# A minibinder at the C-terminal helix of a Clostridium deoxyribonucleotidase

A phenylalanine sits one residue from the end of the target sequence, a 5'(3')-deoxyribonucleotidase from Clostridium, or possibly one domain of it. Its ring closes a helix in which leucines lie among charged side chains, and a three-helix minibinder of 76 residues is modelled against this mixed surface. All structures and binding outcomes here are computed predictions, not laboratory measurements.

Target sequence: MNKPTLGIDLDTTLNTLDREWVKRYNEIYKDKLLPSDIKGWDIENYVKPECGKKIYDILKEPHFFRNLGVQPFAETALEELTSIFNIYIVSATHYKVCEDKGNWIKEKFPFISYQNIIFCHNKGLVHLDILIDDNPLNLENFKGNKILFDAHHNKSENRFVRARDWYEAKALCESLKDFL

Starting binder: MSTVADQDRSLDELERYASPRDLAAMVELAKAKLDELPPDDRPLTPREARIRRFAELVIIRFGGGPEGLERYRRRR

Modelled complex:
Amino acid sequence: MNKPTLGIDLDTTLNTLDREWVKRYNEIYKDKLLPSDIKGWDIENYVKPECGKKIYDILKEPHFFRNLGVQPFAETALEELTSIFNIYIVSATHYKVCEDKGNWIKEKFPFISYQNIIFCHNKGLVHLDILIDDNPLNLENFKGNKILFDAHHNKSENRFVRARDWYEAKALCESLKDFL
Amino acid sequence: MSTVADQDRSLDELERYASPRDLAAMVELAKAKLDELPPDDRPLTPREARIRRFAELVIIRFGGGPEGLERYRRRR
């Protein structure tokens, strides 16, 4: 019997990019921005004018992605879901940071084979049974079952089933398995 | 392959953690899955029977009880 396949986004879905990016910005620009203040996709619209698009330079800092935290319960949830699914990490990633993200996954989720890491900007090309992603555009292009992972920048999205945390995401995946 | 007990655990976890909106969406998915099954004039495969059982349980648990399932059946 072949296990069904579960694709999981990396940034903000598994790692704490949402918090750590803002934290680093506040340190550099002496601001008090909260992750919850970022209610849309273009973070440059929420930062000081003198920062603007320089906000993206933080993502290029040495080992920035290597040193991120993990979303609550994600380690336990993914480990338990391996009994049901073949899990793949599917991340839109600039090639210069792929090694850091790969090493981060190896450290935090050692039960996921390196062969199950997919760096891909067009997730509609990936043929899996379920995709969990915080970006509605990635879900829109995906052909399987879709779960939107809750984030401050996607609160207005209503087209998809929403997981508010990894406890709910795990329960949804377990139920979706019974329709596969 | 899910057993009856596995399906009951899945429903319990869904009830515990899913929002009312997500539960409503799962009920609509269950109805869509039932609509995809073959007409009643032939036996279901084991996979089809498993999907039917789980979909009906979702409707009963979250979609208006046995009366909700009966409403779905009359609409078919």

The phenylalanine is the target's F179, and it is surrounded by M26, L29, A30 and K33 of binder helix 2 and by I51 and F54 of helix 3. Binder helix 1 lays L14 and Y17 against earlier turns of the target helix. Every residue numbered above 76 belongs to the target, and every substitution is made in the binder. Each round starts from the current lead, the best design up to that point.

## The cradle around F179

The first round makes A55S in helix 3, and the binder is predicted to engage the target much as before. Alanine and serine both only graze F179, so the added hydroxyl appears to have little to act on. The starting design remains the current lead.

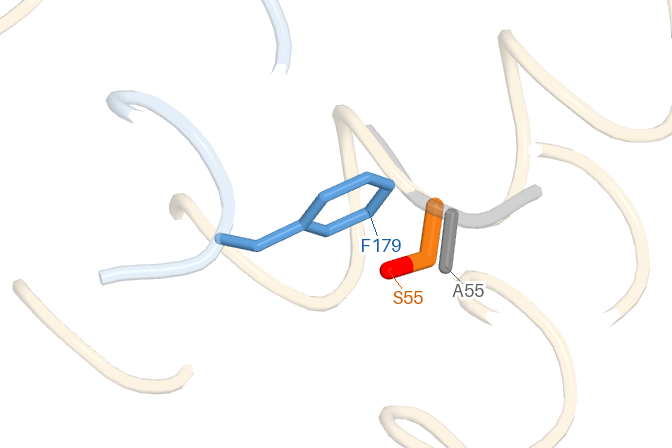
A55S beside target F179, with the old side chain in gray, the new one in orange and the target residue in blue. Dashes in these pictures mark polar contacts in a single prediction; the text follows the consensus of the predictions, so the two can differ.

K33E in helix 2 produces far looser predicted binding than the current lead. Glutamate still lies against F179, as lysine does, but binder A30 loses the ring and D22 loses target V161, while M26 gains L172. One possible cause is that a negative charge is unwelcome near the end of the target, which already carries D178. Lysine stays.

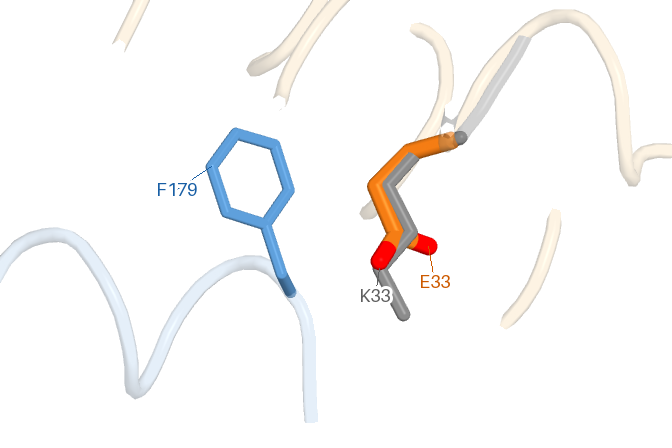
K33E beside target F179.

In models of the complex, the variant with S2Y in the opening loop and F54R in helix 3 binds far less favorably than the current lead. In the lead, S2 hydrogen-bonds to target K177 and D178, and F54 covers S175, D178 and F179. The variant cannot be placed reliably, so its contacts are unknown. Trading an aromatic ring for a charge could disrupt the cradle, but the tyrosine may also contribute. Neither is kept.

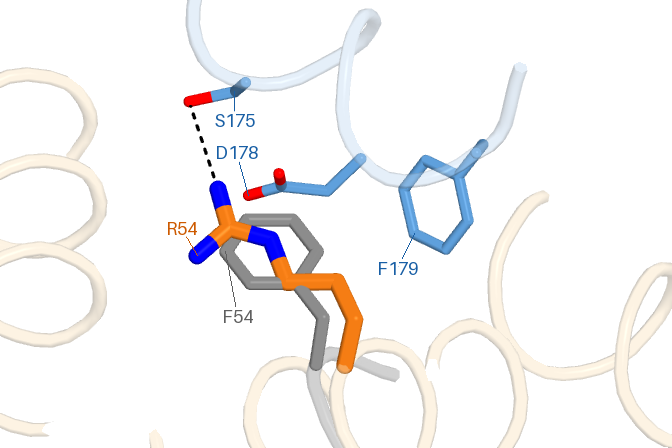
F54R with target S175, D178 and F179.

## The polar margins

The next round pairs S10T in helix 1 with D22S in helix 2, and the predicted verdict is an improved binder. D22 hydrogen-bonds to the backbone of target R162 but holds its negative charge close to E168. Serine keeps the backbone bond, gives up contact with V161 and hydrogen-bonds to E168, plausibly turning a repulsion into an attraction.

T10 exchanges the serine's hydrogen bond to target D178 for packing against E174 and S175, and binder Q7 now bonds to D178. Binder L14 gains contact with A171 as Y17 loses it, and M26 reaches L172. The credit cannot be divided between the two substitutions, and both pass into the new lead.

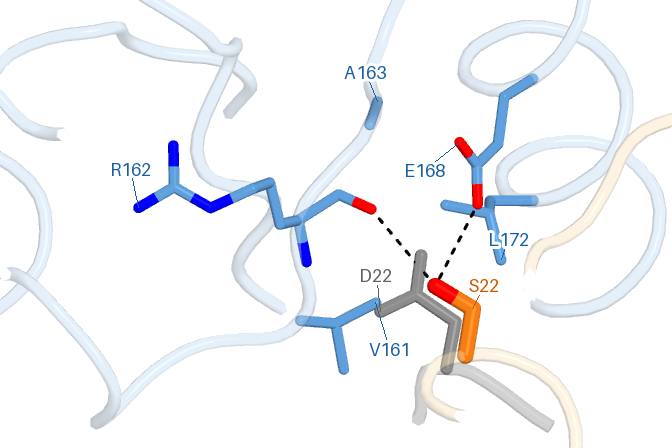
D22S with target V161, R162, A163, E168 and L172.

With E13R in helix 1, the complex is predicted to hold together more tightly than that of the current lead. The glutamate only brushes target A171 and E174, whereas arginine forms a salt bridge with E174. It also comes near the positive K170, a cost that the new pairing apparently outweighs. Elsewhere, binder Y17 regains A171 and R50 loses a hydrogen bond to the L180 backbone. E13R joins S10T and D22S in the current lead.

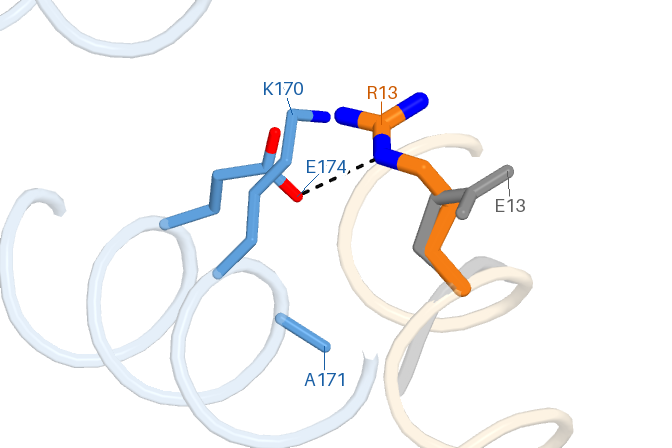
E13R with target K170, A171 and E174.

Carrying R47E in helix 3, the binder is expected to bind about as readily as before. Arginine donates a hydrogen bond to the backbone of target L180, a residue that glutamate scarcely reaches. Binder R50 picks up a bond to that backbone, which may explain why the charge reversal is tolerated. With no clear gain, the lead keeps R47.

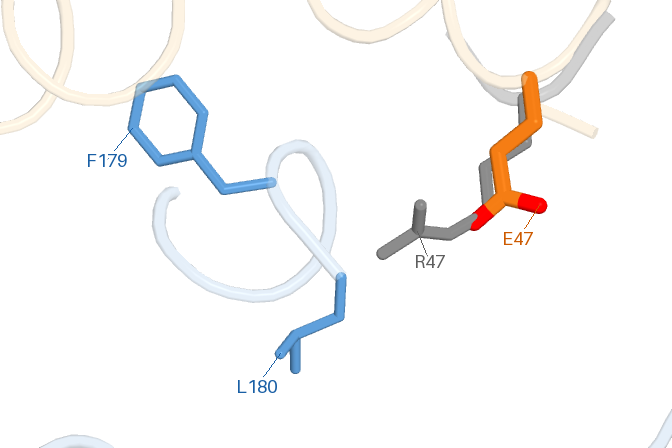
R47E with target F179 and L180.

## The end of the target helix

T10L in helix 1 and V58Y in helix 3 together produce far looser predicted binding than the current lead. Leucine retains the threonine's contact with target E174 but not with S175. Tyrosine, replacing a valine that hardly meets F179, lies against S175 and F179 and hydrogen-bonds to S175 and D178. Meanwhile binder Q7 loses its packing against D178, and M26 loses F179. The larger side chains may be displacing established contacts to make their own, though neither can be blamed alone. Both are dropped.

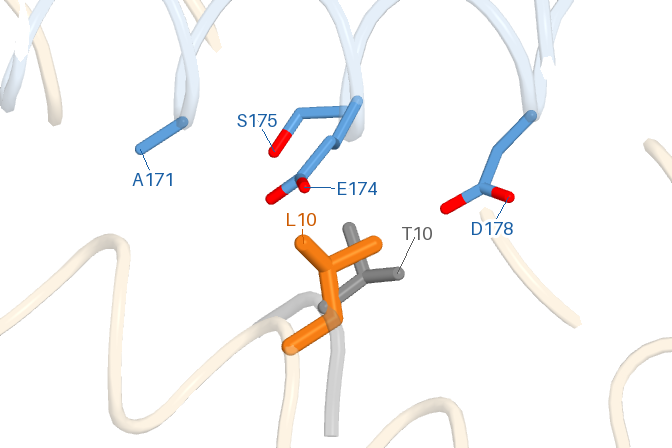
T10L with target A171, E174, S175 and D178.

When modelled with the target, the variant combining Q7S in helix 1 and A30R in helix 2 binds far less favorably than the current lead. No dependable arrangement of the complex emerges. Serine may be too short to reproduce the hydrogen bond from Q7 to target D178, and arginine may be too large for the place where A30 meets F179. The lead is unchanged.

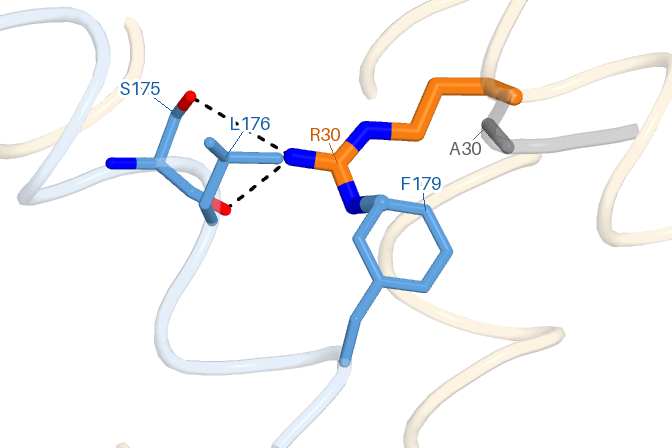
A30R with target S175, L176 and F179.

For F54L alone, the predicted verdict is a severely impaired binder. Leucine still touches target D178 and F179 but no longer covers S175. The effect spreads to the other two binder helices, with Q7 letting go of D178 and M26 of F179. Hydrophobicity alone thus seems insufficient at position 54, where a broad, flat ring may also keep neighboring side chains in place. F54 stays.

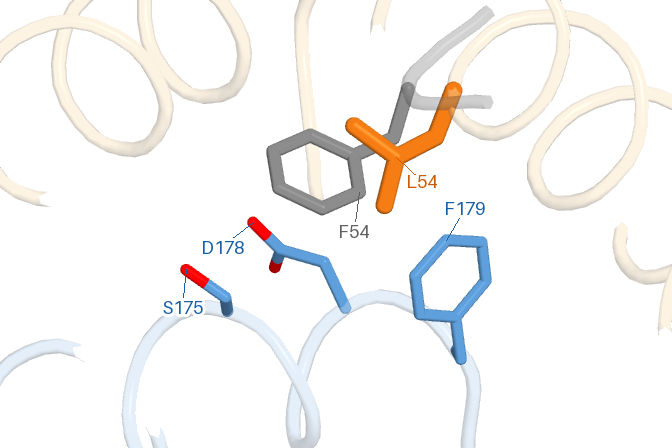
F54L with target S175, D178 and F179.

With L29I in helix 2 and P38D in the following loop, the computed complex is about as tight as that of the current lead. Isoleucine rests against target F179 as leucine does, which suggests some freedom of shape on this side of the cradle. Neither proline nor aspartate at position 38 makes lasting contact with the target. The pair is not carried forward.

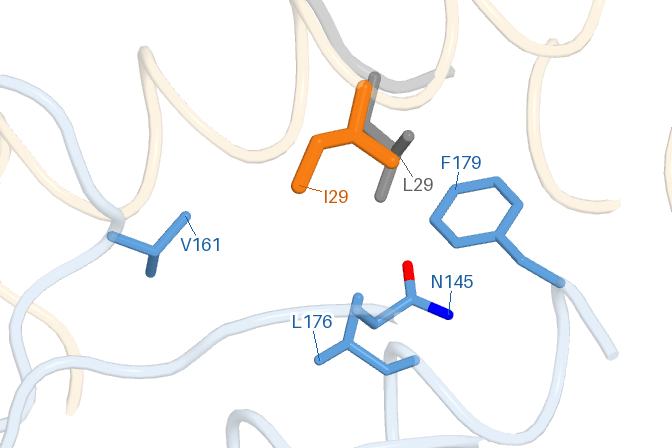
L29I with target N145, V161, L176 and F179.

## The central patch and its neighbors

Given R13K in helix 1 and M26V in helix 2, the binder is predicted to bind less readily. Lysine preserves both the salt bridge to target E174 and the proximity to K170. Methionine, however, spans L172, S175, L176 and F179, while the shorter valine only skims L172 and F179. New contacts from binder R21 to N158 and from R50 to the L180 backbone do not appear to compensate. Lost packing is the likelier cause, although this round does not isolate it, and neither substitution is kept.

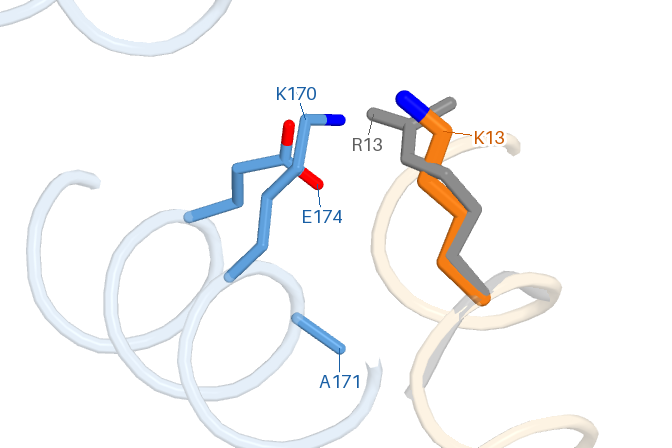
R13K with target K170, A171 and E174.

S22N with F54H, compared with the current lead, produces roughly equivalent predicted binding. Asparagine keeps the serine's hydrogen bonds to target E168 and the R162 backbone. Histidine covers S175, D178 and F179 as phenylalanine does and adds hydrogen bonding to S175, consistent with a preference for a flat ring here. Binder R21 and R50 gain bonds to the backbones of N158 and K177, respectively, while Q7 loses its bond to D178 and A18 its contact with E168. Gains and losses may cancel, and the lead retains S22 and F54.

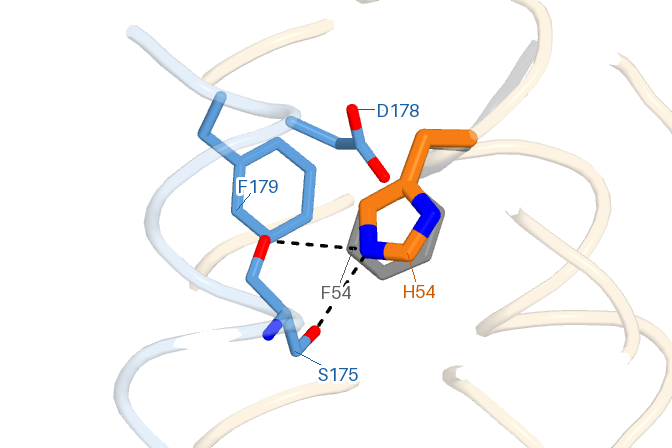
F54H with target S175, D178 and F179.

In the modelled complex, the Q7L variant binds less favorably than the current lead. Leucine still lies against target D178 but cannot offer the carboxylate a hydrogen bond as the glutamine amide does. Binder R50 also loses its bond to the D178 backbone, and L14 its contact with A171. This part of helix 1 seems better served by a polar partner for D178, and Q7 stays.

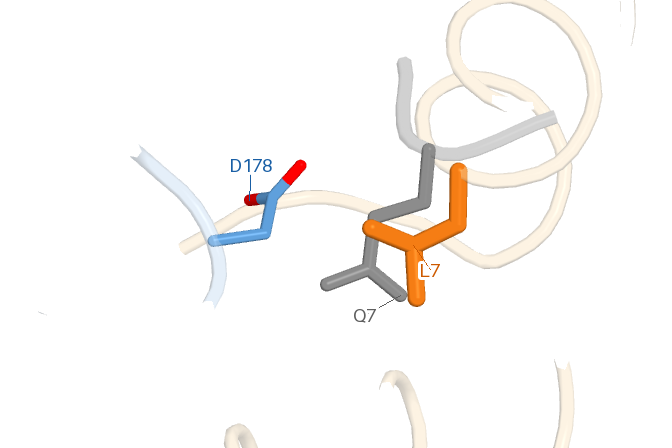
Q7L beside target D178.

For M26I combined with R47E, the predicted verdict is an impaired binder. Isoleucine holds on to target L172 but loses S175, L176 and F179, and binder A18 parts from E168. E47 again makes only glancing contact with L180, while R50 bonds to that backbone. Because R47E alone makes little difference to the same lead, the loss points to M26I. Like valine, isoleucine branches close to the backbone and probably lacks the reach of methionine. Both substitutions are set aside.

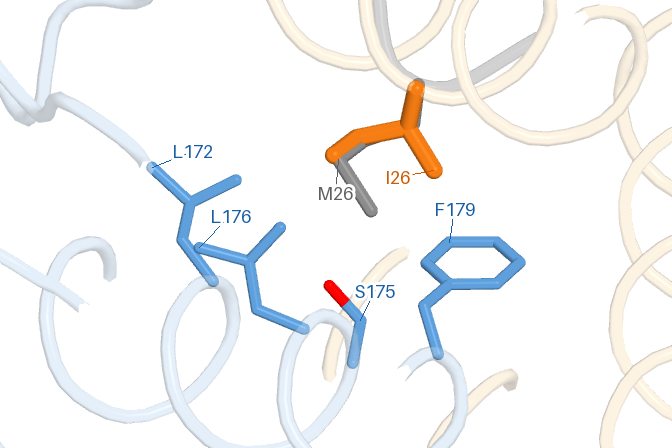
M26I with target L172, S175, L176 and F179.

## Helix 1 and the corner by E168

With Q7R in helix 1 and S22L in helix 2, the complex is predicted to be far less tight than that of the current lead. The variant has no trustworthy position on the target, so only the old contacts offer guidance. A leucine side chain cannot make the serine's hydrogen bonds to target E168 and the R162 backbone, and arginine may not fit against D178 as glutamine does. Neither is adopted.

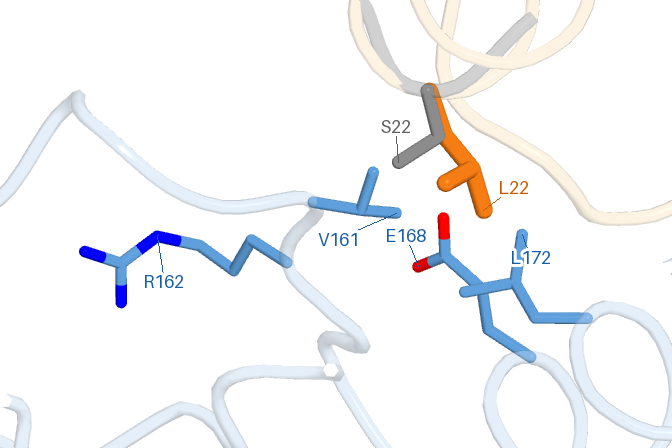
S22L, with the variant laid onto the earlier design's pose, beside target V161, R162, E168 and L172.

With Q7K and S22M at the same positions, the binder is expected to bind far less readily. Lysine forms a salt bridge with target D178, and methionine lies against V161, A163, E168 and L172 in place of the serine's hydrogen bonds. Binder S19 gains a bond to E168, but L14 loses L172, A18 loses E168 and M26 loses L176. A bulky residue in this corner may push its neighbors off the target, though the lysine's share is unknown. The lead keeps Q7 and S22.

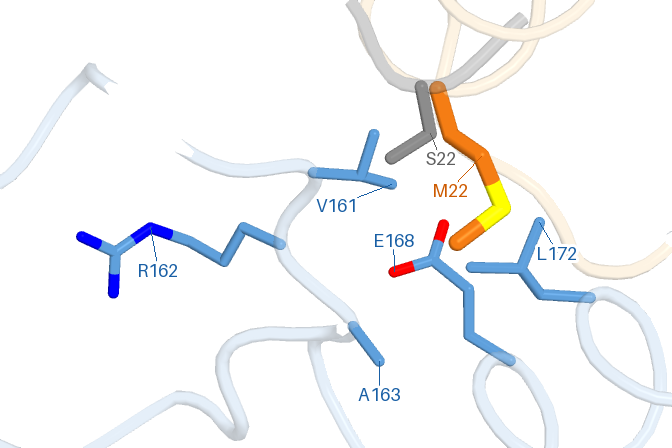
S22M with target V161, R162, A163, E168 and L172.

Modelled against the target, the variant with L29A and F54L binds far less favorably than the current lead. Its placement is too uncertain for contacts to be read. Both substitutions shrink side chains that flank target F179, but F54L is already very costly alone, so the round says little about L29A. Neither is retained.

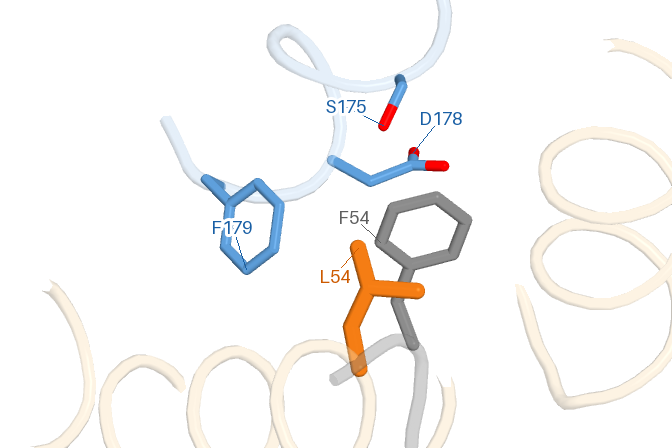
F54L with target S175, D178 and F179.

For R13F with S22N, the predicted verdict is a greatly impaired binder. Phenylalanine rests against target A171 and E174 but forfeits the salt bridge. Asparagine keeps the bonds to E168 and the R162 backbone and also touches L172. Binder L14 loses L172 and Q7 loses D178, while R21 gains a bond to the N158 backbone. Since S22N is tolerated alongside F54H, suspicion falls on R13F, although neither substitution is tested alone. The lead stands.

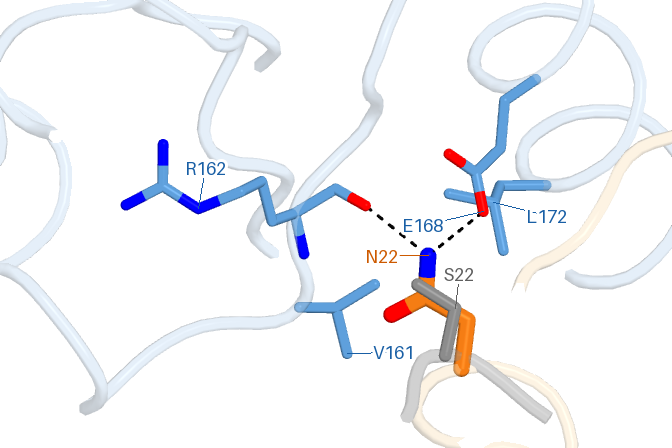
S22N with target V161, R162, E168 and L172.

## The assembled interface

The best design overall carries S10T, E13R and D22S. It is predicted to bind far better than the starting design, and its interface is modelled with confidence.

Final binder: MSTVADQDRTLDRLERYASPRSLAAMVELAKAKLDELPPDDRPLTPREARIRRFAELVIIRFGGGPEGLERYRRRR

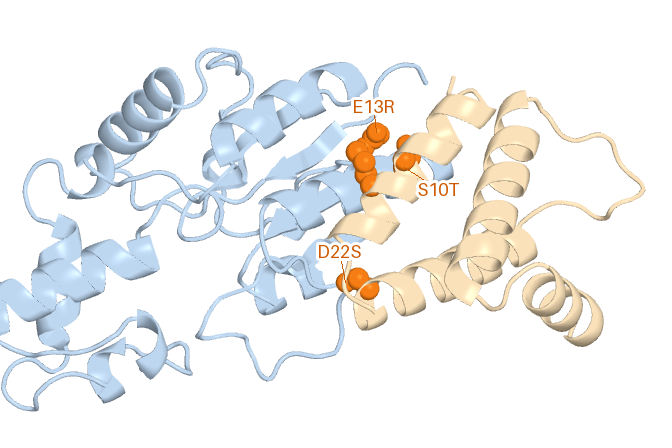
The whole final complex, with the target in pale blue, the binder in pale orange and the side chains that differ from the start as orange spheres.

The predictions favor a binder that encloses target F179 and meets the neighboring acidic residues with polar partners. In the cradle, they favor a flat ring at binder position 54, either phenylalanine or possibly histidine, and a long, flexible methionine at 26 that reaches from L172 to F179. An aliphatic residue at 29, together with A30, K33 and I51, completes the enclosure, while L14 and Y17, never varied, cover the earlier turns of the target helix.

Around this core, the favored binder residues are glutamine at 7 for target D178, a positive side chain at 13 for E174, with arginine the best supported, and a small, neutral hydrogen-bonding residue at 22 for E168 and the R162 backbone. The evidence for serine at 22 is shared with threonine at 10. Positions 38, 47 and 55 tolerate the changes tried.

The predictions disfavor glutamate at binder position 33, leucine at 7 or 54, and valine or isoleucine at 26. On the weaker evidence of paired substitutions, they also discourage bulky hydrophobic residues at 13 or 22, arginine at 30 or 54, and enlarging 10 and 58 together. On this surface, a substitution's new contacts have to be weighed against those its neighbors lose.